Interviewer: What is the target?

Designer: A minor tail protein from an unclassified Rogerhendrixvirus, possibly just one domain of it. Our binder is a nanobody.

Interviewer: Here are the sequences, each numbered straight through rather than by an antibody scheme.

Target: MNGAAPAAYQKLPVVVHAVQWQGDNLEVVQQFVGIMTNMDGDASTVRFEPPGAVDDEGEVIWDDGLAHLWVEANLAWLPIELGEWILKDRLGFYPCKDEMFQTTYREADL

Starting nanobody: QVQLQESGGGLVQAGGSLRLSCAASGRTFSIKTMGWFRQAPGTEREFVAAIRTRRGRTYYADSVKGRFTISIDKAKNTVYLQMNSLKPEDTAVYYCAASEYPFYGGPYQYWGQGTQVTVSS

Predicted structure:
Amino acid sequence: MNGAAPAAYQKLPVVVHAVQWQGDNLEVVQQFVGIMTNMDGDASTVRFEPPGAVDDEGEVIWDDGLAHLWVEANLAWLPIELGEWILKDRLGFYPCKDEMFQTTYREADL
Amino acid sequence: QVQLQESGGGLVQAGGSLRLSCAASGRTFSIKTMGWFRQAPGTEREFVAAIRTRRGRTYYADSVKGRFTISIDKAKNTVYLQMNSLKPEDTAVYYCAASEYPFYGGPYQYWGQGTQVTVSS
């Protein structure tokens, strides 16, 4: 009857890769998150846009003064504050506030 | 949210023309980009054309430039693809797509069911 009773389990550790948005590291963040495309060629979109990004018709895309990250789980662009972390796991890229990152993660010994 | 319905596909001889339509319904006010994609058997889905809904700026894959024209009727929430000088290589299922963002490269959030275009030699 062992399989029918409650038992204690410990979750396996998960390693993620992360970079902090520092305002002056746009190229690093963009290389980390890469592009998303439905096709090859010039029809690619970078997963991270800086503050004040303008579209192809010269309009500011978001008027909140923040960078934005494409988050596949949300199917949306989410605002990213200065100092916020961008994490990658097997499901894609997602944001994490610095306070949460500092209390939840540590550098991995890989 | 947004539903897309393609129409106008069919069989056509090489050198002929065909016009595809894509009617959008639902919350269409949020759509900033509409486009056409195609997929032939054994290949990945391929970008064909896109149009910005605000000012009508258009984009085309190199393989269709000069032969295909994308247009929009905002009053009808309908996007068209006029396909001229058709080649057997244009044979594919054509998909309409729509995005809430001004990035014609995607990702697109809404997709139609597709319409078959077959170009016979």
């Amino acid at each position: 009857m062992n399989g029918a009773a409650p038992a204690a389990y410990q979750k396996l550790p998960v390693v993620v890769h992360a970079v902090q948005w520092q305002g002056d590291n746009l190229e690093v963040v963009q290389q980390f998150v890469g592009i998303m495309t439905n096709m090859d060629g010039d029809a690619s979109t970078v997963r991270f846009e800086p503050p004040g990004a303008v579209d192809d018709e010269g309009e500011v895309i978001w008027d909140d003064g923040l960078a934005h990250l494409w988050v596949e789980a949300n199917l949306a662009w989410l605002p990213i504050e200065l100092g916020e972390w961008i994490l990658k796991d097997r499901l894609g890229f997602y944001p994490c506030k610095d306070e949460m990152f500092q209390t939840t993660y540590r550098e991995a010994d890989l | 949210q947004v539903q897309l319905q393609e129409s106008g596909g069919g069989l056509v001889q090489a050198g002929g023309s065909l016009r595809l339509s894509c009617a959008a319904s639902g919350r269409t006010f949020s759509i900033k980009t509409m486009g056409w994609f195609r997929q032939a058997p054994g290949t990945e889905r391929e970008f064909v054309a896109a149009i910005r809904t605000r000012r009508g700026r258009t984009y085309y894959a190199d393989s269709v430039k000069g032969r295909f024209t994308i247009s929009i009727d905002k009053a009808k929430n309908t996007v068209y693809l006029q396909m001229n000088s058709l080649k057997p290589e244009d044979t594919a299922v054509y998909y309409c797509a729509a995005s809430e963002y001004p990035f014609y490269g995607g990702p697109y959030q809404y997709w139609g069911q597709g319409t078959q275009v077959t170009v016979s030699s």

Where is the site?

Designer: The nanobody's CDR2 faces an acidic target loop carrying Asp55, Asp56, Glu57 and Glu59. Its CDR3 lies against the target's Thr45, Ile61, Trp62, Trp70 and Trp77. Plausible as they may seem, all structures and outcomes here are computed, not measured. Each step mutates the parent, meaning the best design so far.

Interviewer: We begin in CDR3, with proline 102 to asparagine.

Designer: Pro102 rests against the target's Asp55 and Ile61. The variant is predicted to bind far worse, and no reliable pose emerges. Proline's rigid ring may help shape the loop.

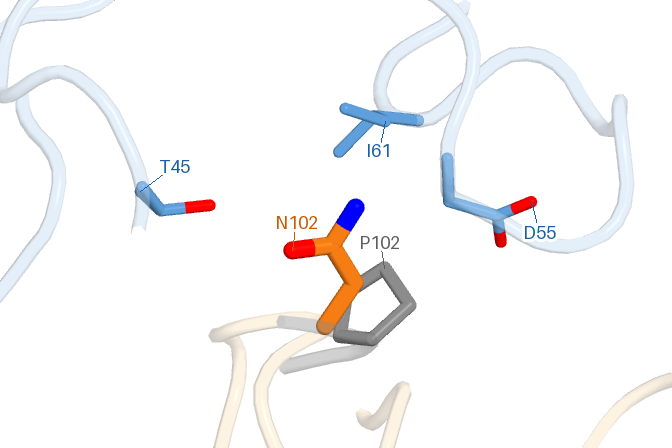
Proline 102 to asparagine, with the old side chain gray, the new one orange, and target Thr45, Asp55 and Ile61 blue. In every panel, a dashed line is a polar contact in that particular model; the discussion ignores those that don't recur across predictions.

Interviewer: And its neighbor, phenylalanine 103 to valine?

Designer: Phe103 packs against the target's Thr45, Glu49, Ile61, Trp62 and Trp77. Valine is far inferior by the score and leaves the placement uncertain. It is probably too short to replace the ring in this pose.

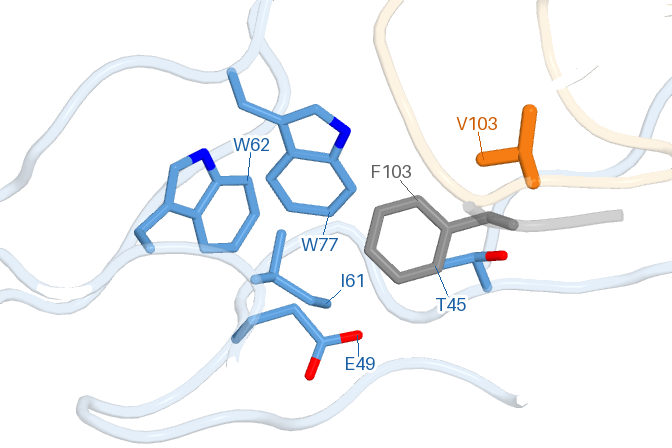
Phenylalanine 103 to valine, near target Thr45, Glu49, Ile61, Trp62 and Trp77.

Interviewer: What about phenylalanine 103 to leucine?

Designer: The same ring contacts are at stake, and this design is less likely to bind, by the model. Leucine keeps only Ile61 and Trp77, although the binder's Gln109 gains a hydrogen bond to the target's Leu75 backbone. Leucine seems to fill the space incompletely.

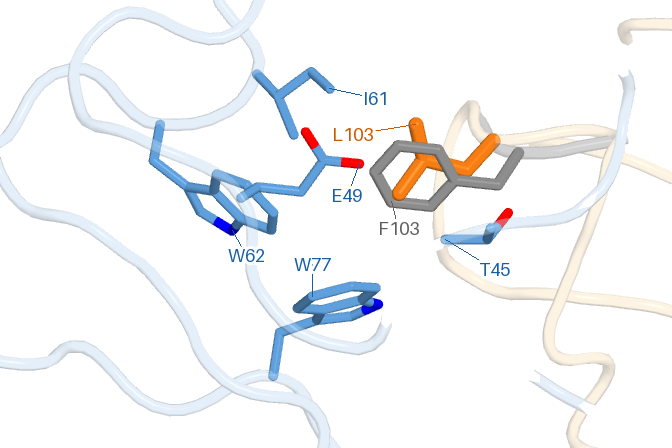
Phenylalanine 103 to leucine, beside target Thr45, Glu49, Ile61, Trp62 and Trp77.

Interviewer: Proline 107 to valine?

Designer: This CDR3 proline lies on the target's Met36 and Trp70. Predicted binding is about the same, so the parent stays. Valine keeps those contacts, and the binder's Tyr101 adds one with target Ala76. A small nonpolar side chain apparently suffices.

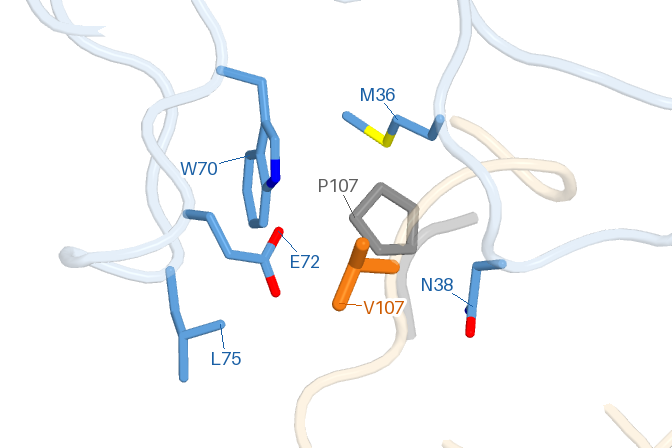
Proline 107 to valine, with target Met36, Asn38, Trp70, Glu72 and Leu75.

Interviewer: In CDR2, what does arginine 54 to histidine do?

Designer: Arg54 packs against the target's Glu59 and forms a salt bridge with it. By the model, the variant is much less likely to bind, and it has no dependable pose. Histidine, shorter and mostly neutral, probably cannot sustain that pairing.

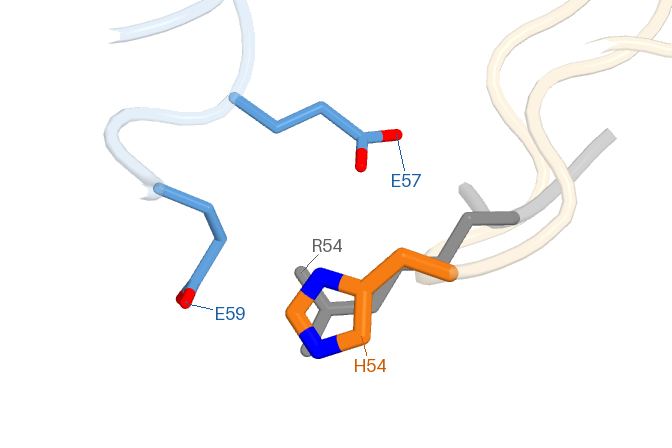
Arginine 54 to histidine, near target Glu57 and Glu59.

Interviewer: Tyrosine 108 to leucine?

Designer: Tyr108, in CDR3, only grazes the target's Asn38. The mutation is inferior by the score. Leucine makes no lasting contact, and despite some new packing elsewhere, the binder's Gly106 loses its hydrogen bond to Thr45 and its Phe37 leaves Asn38. The tyrosine may brace the loop.

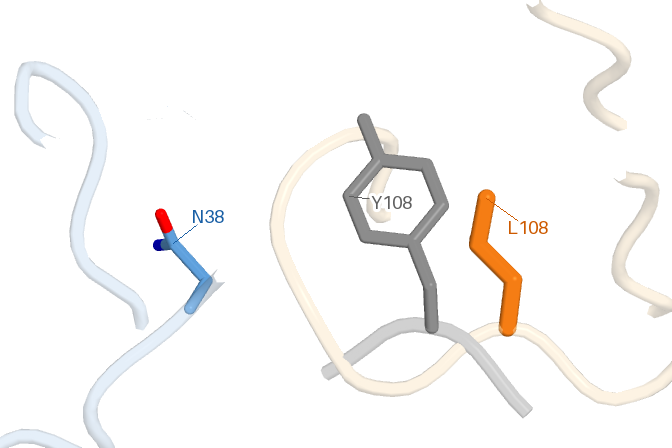
Tyrosine 108 to leucine, beside target Asn38.

Interviewer: Glutamine 109 to glutamate?

Designer: Gln109, also in CDR3, brushes the target's Trp70 and Leu75. The variant is predicted to bind better and becomes the parent. Glutamate touches them just as lightly, while the binder's Tyr101 gains packing on target Trp62. The contacts don't explain why the charge helps.

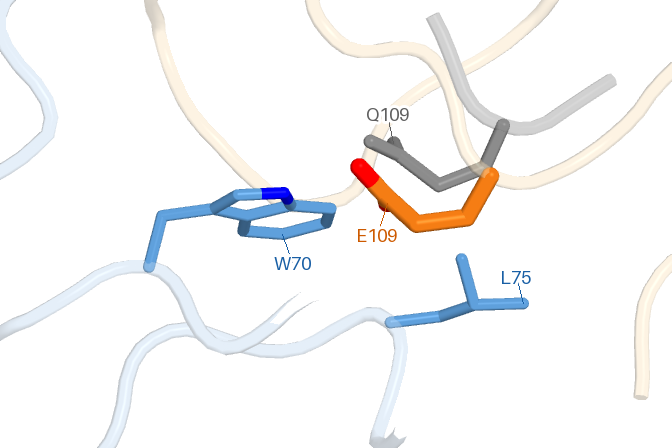
Glutamine 109 to glutamate, near target Trp70 and Leu75.

Interviewer: And glutamate 100 to threonine?

Designer: This CDR3 glutamate has no stable contact with the target. Threonine is superior by the score and is carried forward. It hydrogen-bonds to the target's Trp62, and the pose shifts. The binder's Lys32 now bonds to the Ile61 backbone and its Tyr101 to Thr45, while its Tyr59 loses a bond to Asp56. Removing a negative charge near an acidic surface may help too.

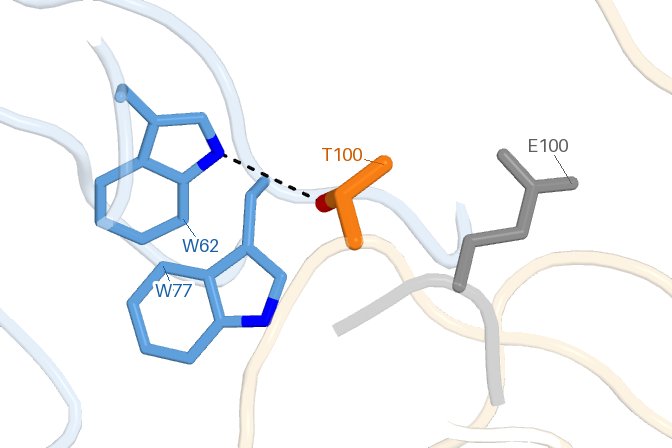
Glutamate 100 to threonine, with target Trp62 and Trp77.

Interviewer: What happens with phenylalanine 103 to serine?

Designer: In the shifted pose, Phe103 lies on the target's Ala43, Ser44 and Thr45. The variant is about level by the score, and the parent stands. Serine only skims Asn38 and Thr45. The binder's Tyr101 loses its Thr45 bond, but its Gly105 gains a backbone bond with Met39. The ring seems to matter less once it has moved away from the tryptophans.

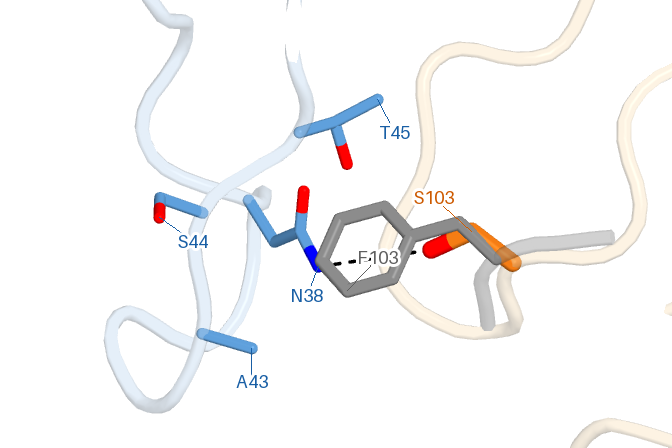
Phenylalanine 103 to serine, near target Asn38, Ala43, Ser44 and Thr45.

Interviewer: Arginine 55 to asparagine?

Designer: This CDR2 arginine leans on the target's Glu57. Predicted binding is far worse, with no trustworthy pose. The acidic loop probably favors arginine's length and positive charge, even without a steady salt bridge.

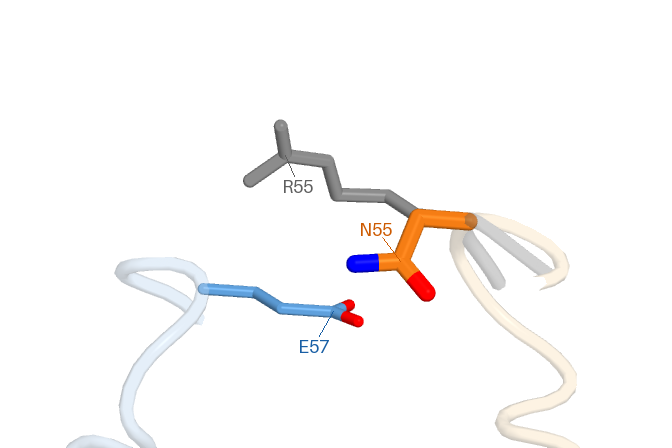
Arginine 55 to asparagine, with the variant laid onto the parent's pose beside target Glu57.

Interviewer: Tyrosine 101 to valine?

Designer: Tyr101, in CDR3, hydrogen-bonds to the target's Thr45 and Glu49 and packs against them and Ile61, Trp62 and Trp77. The model makes this variant far less likely to bind and cannot place it with confidence. Valine has neither the ring nor the hydroxyl, so either loss could be responsible.

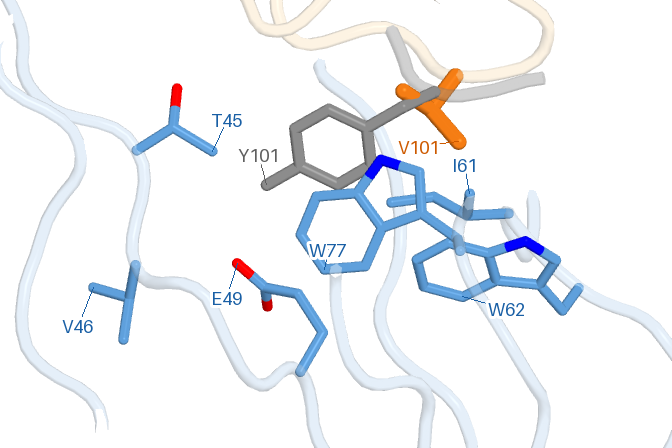
Tyrosine 101 to valine, among target Thr45, Val46, Glu49, Ile61, Trp62 and Trp77.

Interviewer: In CDR1, threonine 33 to isoleucine?

Designer: Thr33 makes no consistent target contact. The design is more likely to bind, by the model, and takes over as parent. Isoleucine doesn't engage the target either, but the binder's Phe103 adds packing on Thr37 and Asn38, and its Gly105 forms a backbone bond with Met39. The effect looks indirect, perhaps through support for CDR3.

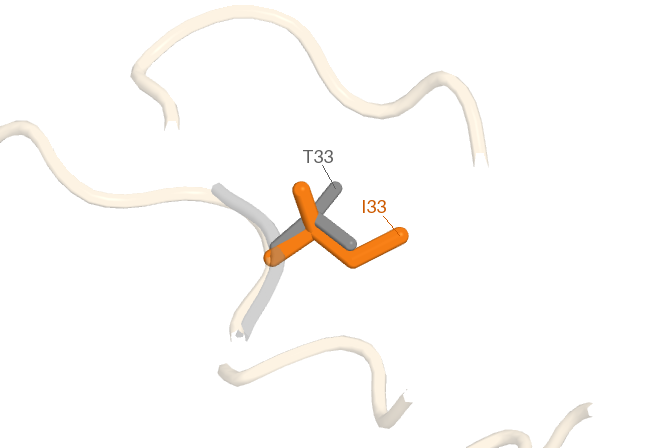
Threonine 33 to isoleucine, with no target residue close enough to draw.

Interviewer: Proline 102 to isoleucine?

Designer: Pro102 now rests on just the target's Asp55. The variant is predicted to bind worse. Isoleucine touches Ile61 as well, but the binder's Tyr104 and Gly105 lose their bonds to Asp42 and Met39, and its Lys32 switches from Ile61 to Val60. As with asparagine, losing proline's backbone constraint may unsettle the loop.

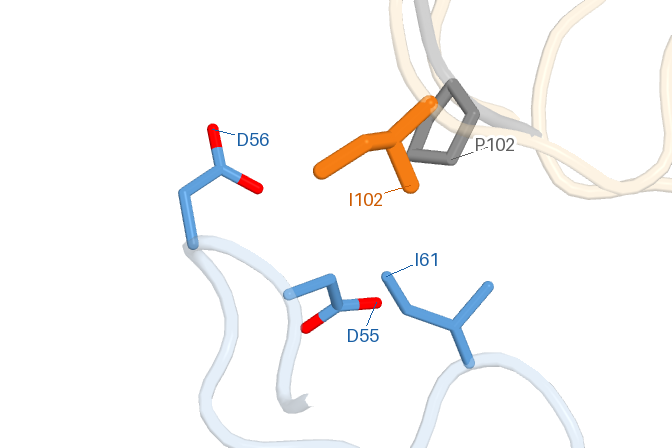
Proline 102 to isoleucine, near target Asp55, Asp56 and Ile61.

Interviewer: What about the reversal, glutamate 109 to glutamine?

Designer: In this parent, Glu109 packs on the target's Trp70, Ala76 and Trp77 and hydrogen-bonds to the Trp77 backbone. Going back is far inferior by the score. Glutamine holds no stable contact, and the binder's Thr100, Tyr104 and Gly105 lose hydrogen bonds. A carboxylate is a stronger acceptor for a backbone NH, which may help pin CDR3.

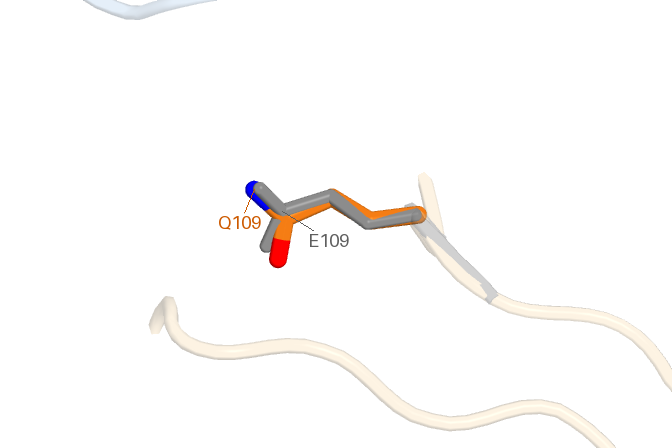
Glutamate 109 to glutamine, with the old binder laid onto the new pose and no target residue close enough to draw.

Interviewer: Tyrosine 104 to methionine?

Designer: This CDR3 tyrosine packs on the target's Ala43 and hydrogen-bonds to Asp42 and, through its backbone, to Asn38. The variant is predicted to bind much worse. Methionine merely grazes Asp40, and the binder's Tyr101 loses its Thr45 bond, though new packing appears elsewhere. A flexible side chain without a hydroxyl probably cannot hold this edge.

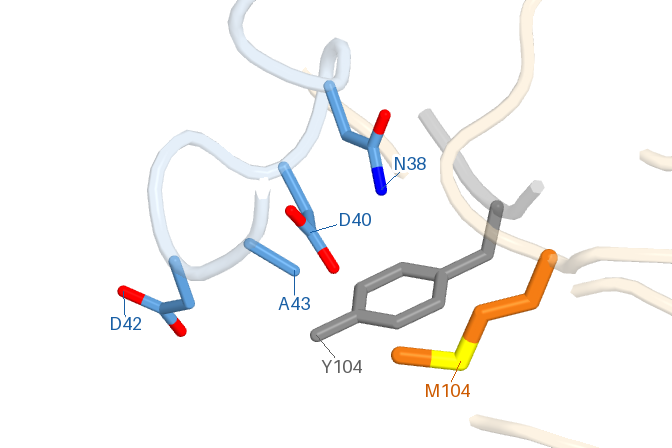
Tyrosine 104 to methionine, with target Asn38, Asp40, Asp42 and Ala43.

Interviewer: Serine 99 to methionine?

Designer: Ser99, at the base of CDR3, has only slight contact with the target's Trp77. By the model, binding becomes far less likely. Methionine finds no steady partner, the binder's Phe103 leaves Thr37 and Ser44, and its Gly105 loses the Met39 bond. The extra bulk may distort the loop.

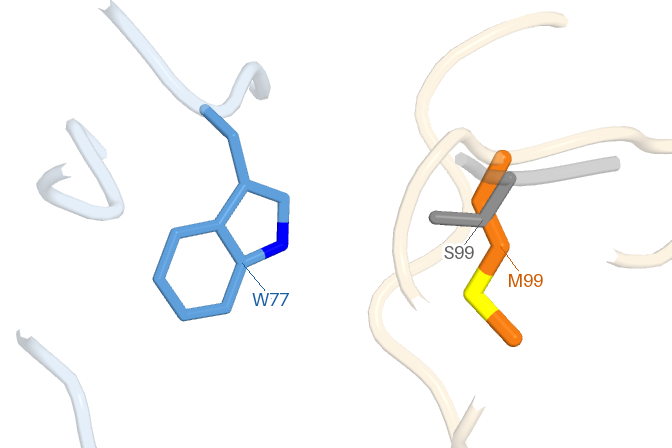
Serine 99 to methionine, beside target Trp77.

Interviewer: Tyrosine 101 to phenylalanine?

Designer: This removes only the hydroxyl from the residue that bonds to the target's Thr45 and Glu49 and packs among Ile61, Trp62 and Trp77. Predicted binding is far worse. The ring keeps just the tryptophans, and the pose shifts. CDR2 gains contacts with Asp56, but the binder's Lys32 and Thr100 lose their hydrogen bonds. Taken with valine, this suggests that the hydroxyl helps fix the pose.

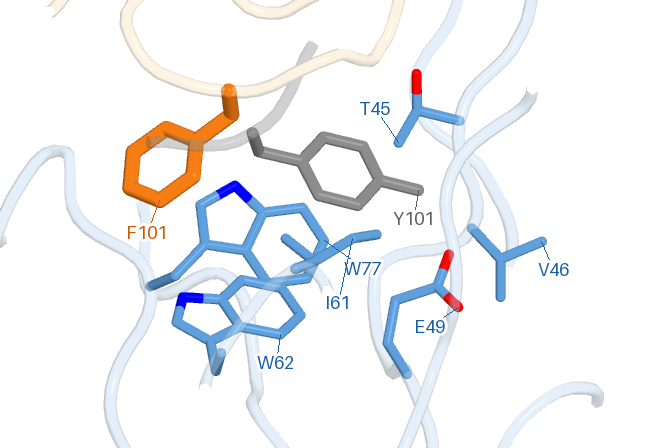
Tyrosine 101 to phenylalanine, among target Thr45, Val46, Glu49, Ile61, Trp62 and Trp77.

Interviewer: Which design is best overall?

Designer: The one combining glutamine 109 to glutamate, glutamate 100 to threonine and threonine 33 to isoleucine. It is predicted to bind far better than the start, with a confidently modelled interface.

Final nanobody: QVQLQESGGGLVQAGGSLRLSCAASGRTFSIKIMGWFRQAPGTEREFVAAIRTRRGRTYYADSVKGRFTISIDKAKNTVYLQMNSLKPEDTAVYYCAASTYPFYGGPYEYWGQGTQVTVSS

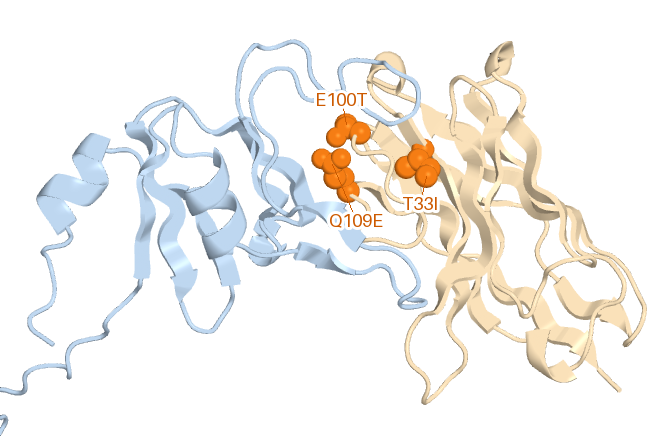
The final complex, with the target pale blue, the binder pale orange and the side chains that differ from the start as orange spheres.

Interviewer: So what does this target want from a binder?

Designer: The predictions favor CDR2 arginines facing the acidic loop: 54 and 55 both resist the replacements tried, and the untested 52 forms salt bridges. In CDR3, they favor tyrosine at 101, with its ring against the target's tryptophans and its hydroxyl toward Thr45 and Glu49. They also favor threonine at 100 for Trp62, tyrosine at 104 for Asp42, and glutamate at 109 for the Trp77 backbone.

Pro102, Tyr108 and Ile33 seem to support that arrangement. Position 107 accepts valine in the starting pose, and the need for a ring at 103 appears to depend on the pose. The predictions argue against removing the CDR2 charges, glutamate at 100, bulk at 99, and giving up the hydroxyl at 101.